How does a small helical protein grip a surface crowded with positive charge? Our target is a GIY-YIG domain-containing protein from Flavobacteriaceae, and the site mixes lysines and arginines with tyrosines and polar loops. Carboxylates can pair with those charges, but water competes for every pairing.

Here is the target: MEVQFDETSLEQKFKEAENILLNSENITLVEYEDFNYESFDKYNQELLKMISQKPIVYCIWTGPSQKELQYKYIGHVGKKYSRQRLRNHLTKKHERTGAQLKNTIKALSEKYVVGISFIRTEPHYMRKALEDWLIDNNSKNLDWNISGRRKMKNT

And here is the starting minibinder, 94 residues long: SKEEYREKLREQFDKEFDEYAEEKDDDDKEEFKEMLKELKDYYDEMFDDPENEDDEEEYQEILDEGNEEWADFNAGVKKDEKEDEEEEEEERRQ

This is the structural model for those sequences.
């Protein structure tokens, strides 16, 4: 027994979202002064406010300079948890913690910059389908998602 | 054993979820559950790291870190909720 959605119209919308999310002009650079939550909140207030307004799909970028950013990770989050999710990815409370924190630390140690792009999603439950499609469609470039992608599939 | 430490951490995560979920709507519960699952998977990988095999001190450190990480996560979410509530109150006063 099977239910099949109209792929043509759905993929058109997902492509529109992809074009916005993966456009380097939509990247906000993450500001680092000290590597802790207090400093992160102080220097990234506007970013934290922007991501908290609605459920989002977000993308983490890194590279040697703002002009050379490459997208590495796509995730989703509801508006209530977005700020803490970003903290967990991008700064530390502890040496060993955080979903993508190891990758962030490595990038910063190489003097790379880190950036965030995002798209707000409605209705909110479509963000998971959009995220899954984006990860599948961009898997070759999403080095940071390979571990996360396998966890989602295997669990 | 490794499995005893893993189970202790999972029990703590489940307890924290139950306490959080008592007053939340279904959408908030599901979102929180997904984030909790990601933390569980992360710490499963740390317990299963071959470099940590049979190292009881390392298992205890993983357990302690996991409990602390969860507390920090909840504190951050509560801080954000408080800020949102204060902004809503300020708007109502105007």
């Amino acid at each position: 027994m099977e239910v099949q959605f109209d792929e043509t119209s759905l993929e058109q919308k997902f492509k529109e979202a992809e074009n916005i999310l993966l456009n380097s002009e939509n990247i906000t650079l993450v500001e680092y002064e000290d590597f802790n939550y207090e400093s992160f909140d102080k220097y990234n207030q506007e970013l934290l406010k922007m991501i908290s307004q609605k459920p989002i799909v977000y993308c983490i970028w890194t590279g040697p300079s703002q002009k050379e950013l490459q997208y590495k990770y796509i995730g989703h989050v509801g508006k209530k948890y977005s700020r803490q999710r970003l903290r967990n990815h991008l700064t530390k409370k502890h040496e060993r913690t955080g979903a993508q924190l190891k990758n962030t630390i490595k990038a910063l140690s190489e003097k790379y910059v880190v950036g965030i792009s995002f798209i707000r999603t409605e209705p909110h439950y479509m963000r998971k389908a959009l995220e899954d499609w984006l990860i599948d469609n961009n898997s070759k470039n999403l080095d940071w998602n390979i571990s996360g992608r396998r966890k989602m599939k295997n669990t | 054993s490794k499995e005893e430490y893993r189970e202790k951490l999972r029990e703590q995560f489940d307890k924290e979820f139950d306490e959080y979920a008592e007053e939340k709507d279904d959408d908030d519960k599901e979102e929180f559950k997904e984030m909790l699952k990601e933390l569980k998977d992360y710490y499963d990988e740390m317990f299963d790291d071959p470099e940590n095999e049979d190292d009881e001190e390392e298992y205890q450190e993983i357990l302690d870190e996991g409990n602390e990480e969860w507390a920090d996560f909840n504190a951050g979410v509560k801080k954000d909720e408080k800020e949102d509530e204060e902004e809503e109150e300020e708007e109502r006063r105007q």

On the binder's second helix, Glu31 and Glu38 pair with target Arg127 and Arg85. On its third, Asp80 pairs with target Arg83 and Arg87, while Phe73 and Val77 rest against target Tyr81 and Gln84. Every structure and outcome here comes from computational prediction of the interface, with nothing measured. Each variant is built on the best design so far, the incumbent, and compared with it.

We begin with Glu31→Val, Glu34→Tyr, Glu69→Phe and Asp80→Leu. Predicted binding is far weaker. These substitutions remove the acids that paired with target Arg127, Lys128, Arg83 and Arg87. Lost charge pairing is a plausible cause, but the variant has no reliable placement for us to inspect.

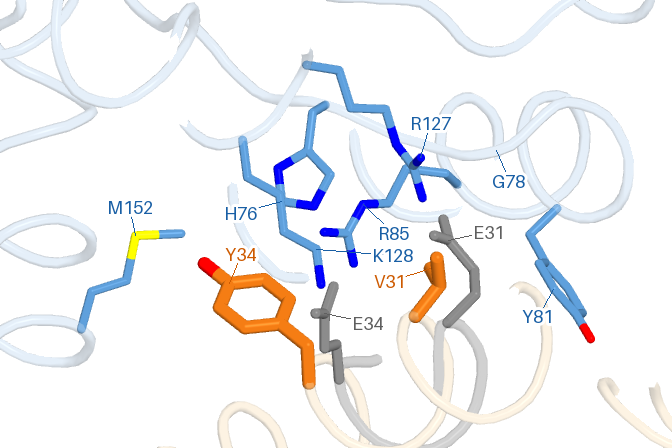
Glu31→Val and Glu34→Tyr, overlaid on the earlier pose near target His76, Arg127 and Lys128, with old side chains gray, new ones orange and target residues blue. These views use one predicted model apiece and draw its polar contacts as dashes; a bond that most other predictions lack is treated as absent in the text.

Next come Glu31→Asp, Tyr42→Ala, Glu69→Asp and Asp72→Glu, and this variant outperforms the start in silico. The shorter Asp31 keeps the packing against target Val77 and Tyr81, the hydrogen bond to the Gly78 backbone and the salt bridge to Arg127. The binder shifts: Ala42 and Asp69 settle against target Thr97, which their predecessors only grazed, and residue 72 moves from target Lys93 and His94 to Tyr37. Smaller side chains may let the helices sit closer. All four substitutions carry forward.

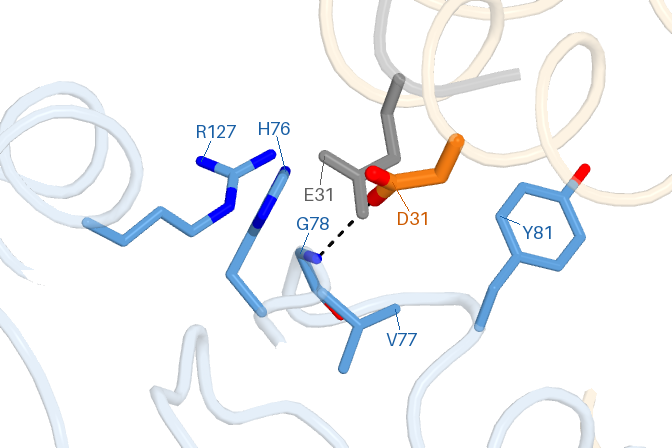
Glu31→Asp beside target Val77, Gly78, Tyr81 and Arg127.

With Glu58→Asn and Asp69→Glu, the prediction is about level. Glu69 gains a salt bridge to target Lys92 and a hydrogen bond to Thr97 but leaves His94, while residue 58 loses its faint contact with target Arg96. The changes may offset each other, and the incumbent stays.

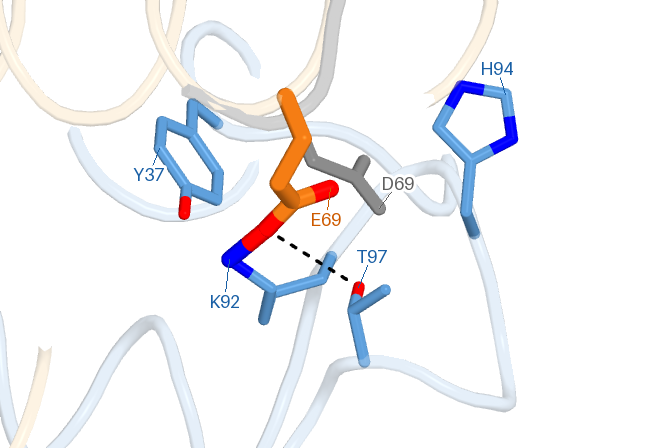
Asp69→Glu with target Lys92, His94 and Thr97.

Now take Asp31→Thr, Glu38→Lys, Ala42→Gln and Glu72→Leu. The variant comes out far behind in the prediction. Thr31 keeps the hydrogen bond to target Gly78 but loses Arg127 and Tyr81, and Gln42 only brushes target Thr97. Lys38 puts a positive charge beside target Arg85, replacing attraction with repulsion, which probably contributes.

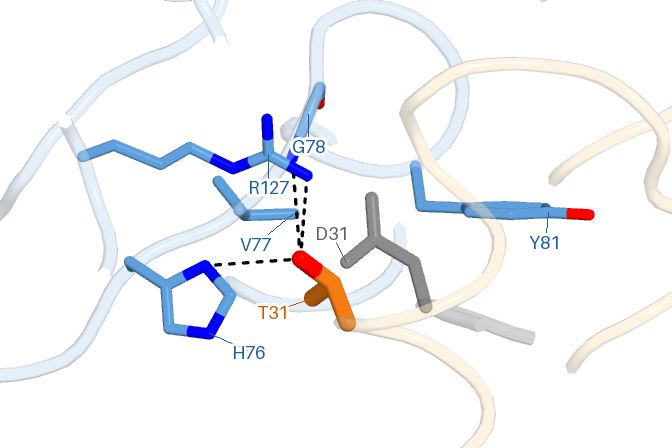
Asp31→Thr near target Val77, Gly78 and Arg127.

Asp31→Ile with Glu72→Asp leaves predicted binding essentially unchanged, so neither is kept. Ile31 gives up its polar bonds and lies against target His76 and Val77, while Asp72 still meets target Tyr37. Elsewhere, binder Glu23 picks up target Lys80. The salt bridge at position 31 thus appears dispensable when other contacts compensate.

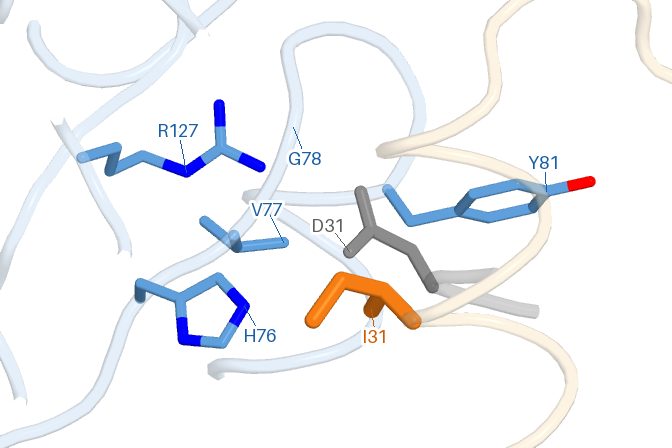
Asp31→Ile beside target His76, Val77 and Arg127.

The combination of Glu38→Tyr, Leu39→Glu, Val77→Ile and Asp80→Trp underperforms in silico. The binder shifts, and Glu39 takes over the pairing with target Arg85. Ile77 keeps the same partners. Trp80 spreads across target Asp41, Leu48, Arg83 and Arg87 but cannot form salt bridges, and its broader packing may not repay that loss.

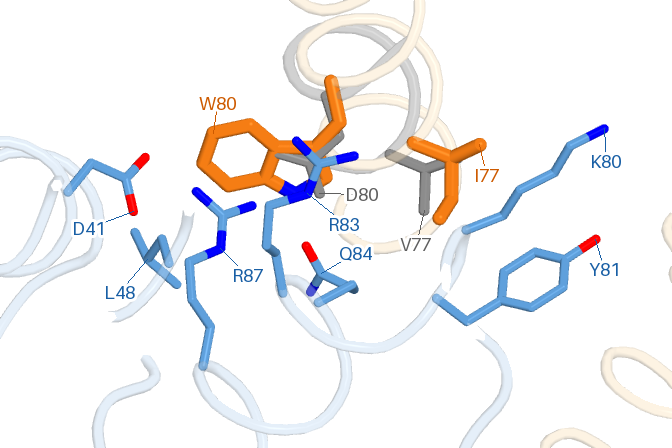
Asp80→Trp and Val77→Ile among target Asp41, Leu48, Tyr81, Arg83 and Arg87.

What about Met46→Ala, Glu72→Leu and Phe73→Thr? Predicted binding is much weaker. The binder adopts a different pose, with residue 73 leaving target Gln84 for Arg96, and residue 46 moving from target Arg96 to the fringe of Tyr81. Perhaps the phenylalanine ring helps set the binder's orientation, though it is not tested alone.

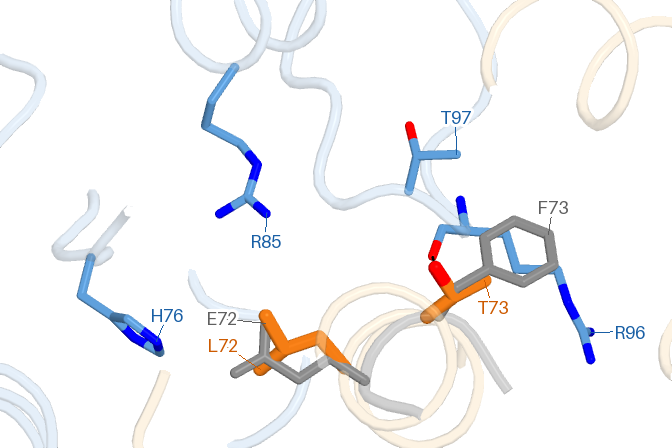
Phe73→Thr and Glu72→Leu near target Arg96 and Thr97, with the old binder overlaid on the new pose.

Asp69→Glu, Phe73→Pro and Asp80→His together fall far behind in the prediction, and no trustworthy complex emerges. Glu69 was tolerated earlier, so suspicion falls on the others. Proline tends to disrupt a helix, and histidine lacks the negative charge that matched target Arg83 and Arg87.

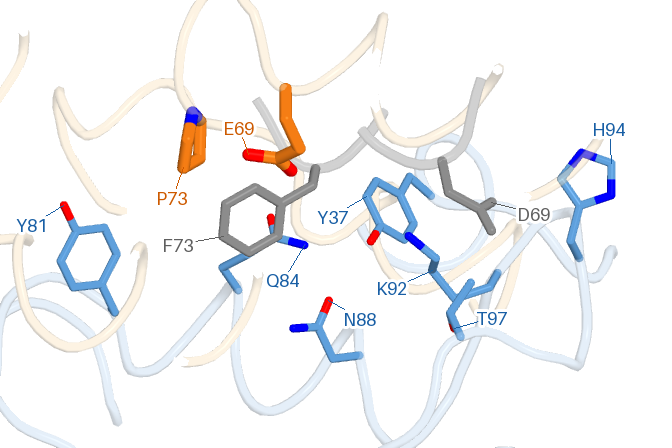
Asp69→Glu and Phe73→Pro on the earlier pose, near target Gln84, His94 and Thr97.

Now consider Lys24→Arg, Leu39→Ile and Trp70→Leu, which come out ahead in the prediction. Their own contacts do not explain why. Arg24 remains near the like charge of target Lys80, and neither Ile39 nor Leu70 steadily touches the target. Binder Tyr43 does gain packing and a hydrogen bond with target His94, so the effect may be indirect. This variant becomes the incumbent.

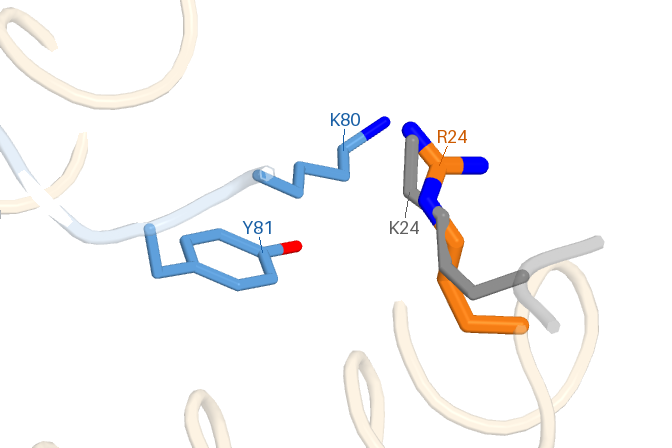
Lys24→Arg near target Lys80 and Tyr81.

The next variant carries Asp27→Phe, Glu30→Lys, Glu68→Asp and Ala75→Ile, and it underperforms badly in silico. Its position on the target is uncertain. Of the replaced residues, only Glu30 had a firm contact, a salt bridge to target Lys128. Reversing that charge is one possible cause, and added bulk at 27 and 75 is another.

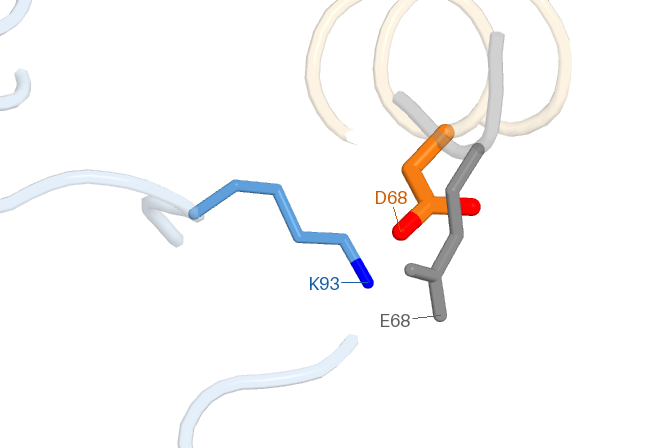
Glu68→Asp on the earlier pose, beside target Lys93.

With Ala42→Asn, Gly76→Glu, Lys79→Asp and Glu83→Asp, predicted binding is far weaker, and there is no dependable pose. Lys79 had paired with target Asp41, so an aspartate there would face another acid. Glu76 also adds bulk where glycine skimmed target Tyr37, Gln84 and Arg87. Even a basic surface, it seems, does not welcome extra acid everywhere.

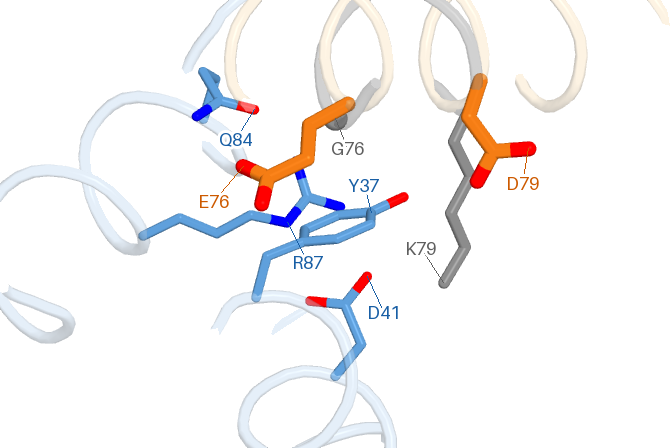
Gly76→Glu and Lys79→Asp on the earlier pose, with target Tyr37, Asp41, Gln84 and Arg87.

Glu58→Ile, Glu68→Pro, Asp69→Glu and Phe73→Tyr leave the variant far behind in the prediction. Tyr73 reaches target Tyr81 and Asn88 as well as Gln84, but Ile58 drops the salt bridge to target Arg96. In the shifted pose, binder Tyr20 and Met35 both lose target Tyr81. Proline within the third helix may add strain.

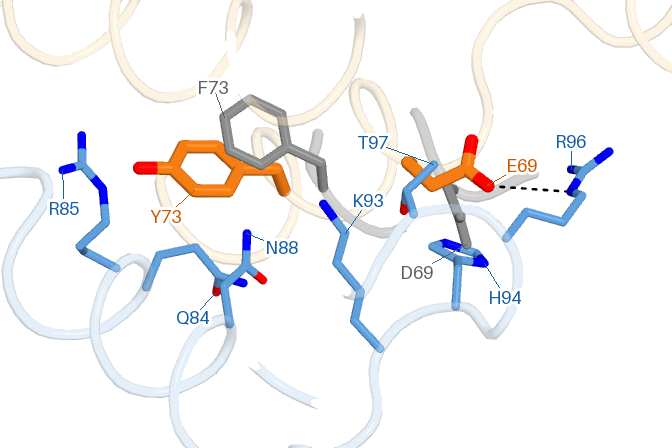
Asp69→Glu and Phe73→Tyr near target Gln84, Asn88, His94 and Thr97, with the old binder overlaid on the new pose.

Then we have Met35→Leu and Phe47→Leu, which underperform in silico. Leu35 retains target Tyr81 and Arg85 but loses Gln84, and its branched shape may fit less well than flexible methionine. Residue 47 has no lasting target contact in either form, so any effect there probably acts through the binder's own packing.

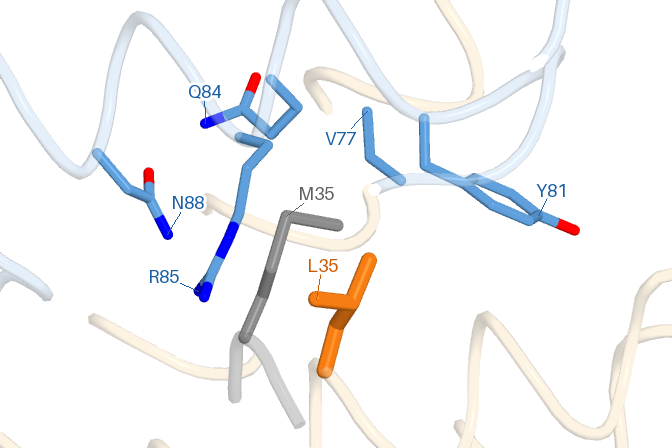
Met35→Leu beside target Tyr81, Gln84 and Arg85.

For Glu65→Tyr with Lys79→Met, predicted binding is much weaker. The binder cannot be placed with confidence, so we can only say what is removed: the glutamate that hydrogen-bonded to target His94, and the lysine that paired with target Asp41. Either loss could matter.

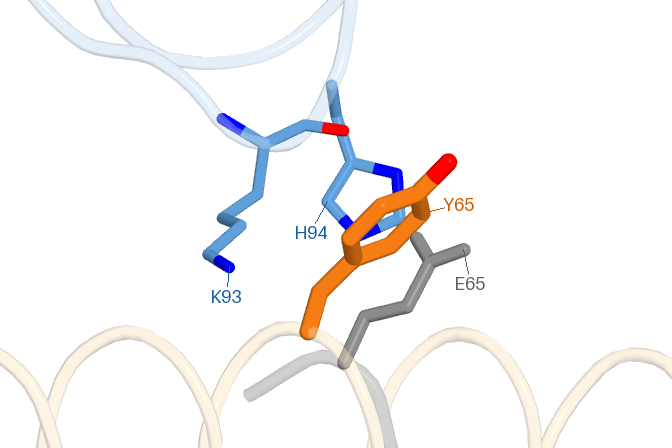
Glu65→Tyr on the earlier pose, near target Lys93 and His94.

Phe32→Met, Glu65→Asn and Asp80→Glu come out behind in the prediction. Glu80 gains hydrogen bonds to the target backbone from Ser82 to Gln84 and keeps Arg83, but loses the bridge to Arg87. Asn65 scarcely reaches target His94. Met32 still touches target Tyr81, although binder Tyr20 lets go of it. The new hydrogen bonds apparently fail to cover these losses.

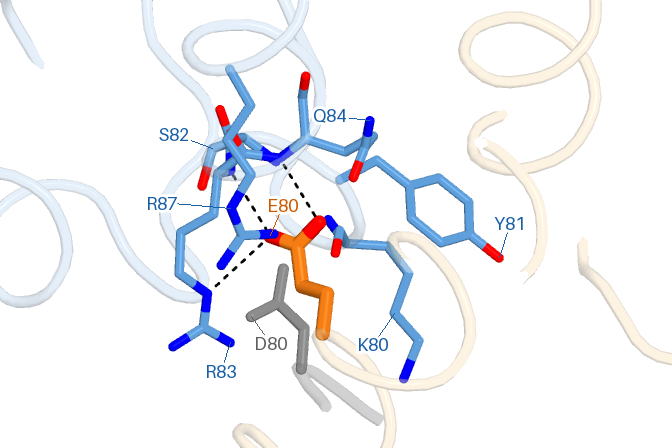
Asp80→Glu with target Ser82, Arg83, Gln84 and Arg87.

Take Arg24→Trp, Asp27→Met, Asp80→Val and Asp84→Gln. This variant underperforms by a wide margin in silico and yields no credible pose. Asp80 and Asp84 had both paired with target Arg83, and Asp80 with target Arg87 too. Neutralizing that acidic patch plausibly outweighs any relief from removing the positive charge near target Lys80.

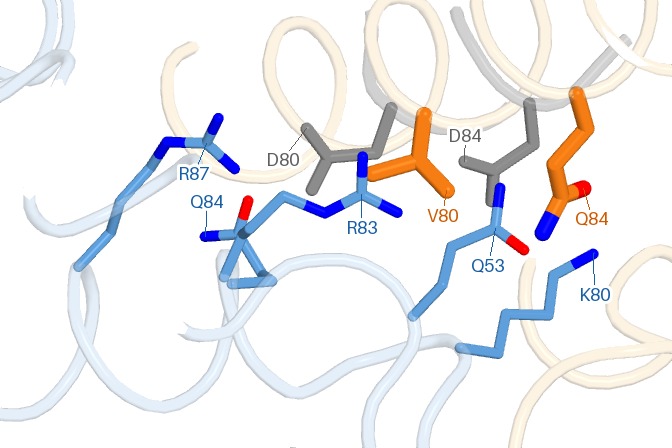
Asp80→Val and Asp84→Gln on the earlier pose, near target Gln53, Arg83 and Arg87.

With Met46→Ala and Glu72→Met, predicted binding is stronger. Met72 stays against target Tyr37, where an uncharged, flexible side chain may suit the ring better. Ala46 keeps target Arg96 while leaving His94 and Thr97. Binder Tyr43 moves from target His94 to Arg96, and binder Glu68 now hydrogen-bonds to that histidine. We cannot divide the credit, and both substitutions are kept.

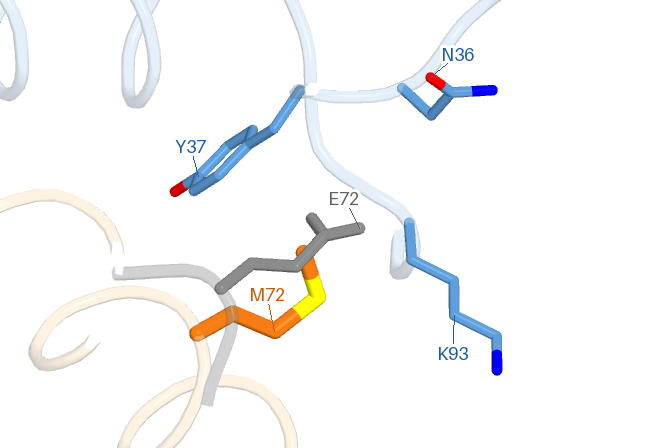
Glu72→Met beside target Asn36, Tyr37 and Lys93.

That variant is the best overall, far ahead of the start in the prediction and with a confidently modelled interface. Relative to the start, it carries Lys24→Arg, Glu31→Asp, Leu39→Ile, Tyr42→Ala, Met46→Ala, Glu69→Asp, Trp70→Leu and Asp72→Met.

Its sequence is: SKEEYREKLREQFDKEFDEYAEERDDDDKEDFKEMLKEIKDAYDEAFDDPENEDDEEEYQEILDEGNEDLAMFNAGVKKDEKEDEEEEEEERRQ

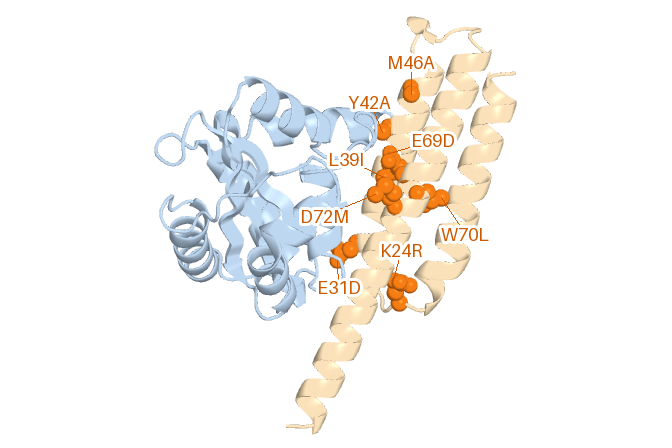
The final complex, with the target pale blue, the binder pale orange and side chains that differ from the start as orange spheres.

So what does this target want? Substitutions always came in groups, so our reading of each position is an inference. The predictions favor acids placed opposite particular basic residues: binder Glu38 at target Arg85, binder Glu58 and Glu65 at target Arg96, and binder Asp80 at target Arg83 and Arg87, supported by the acids at 83 and 84. Every variant that replaces Asp80 falls behind, even with glutamate. At position 79 they favor lysine, facing target Asp41. Position 31 is more forgiving, with aspartate retained but isoleucine roughly level in the variant that carries it.

Between the charges, the predictions favor hydrophobic packing, with binder Phe32, Met35, Phe73 and Val77 around target Tyr81 and Gln84, and binder Met72 on target Tyr37. Small side chains at binder positions 42 and 46 appear to suit the target loop bearing Arg96 and Thr97. They disfavor proline in the third helix, charge reversals at established salt bridges, and hydrophobic replacements for the aspartate that faces target Arg83 and Arg87.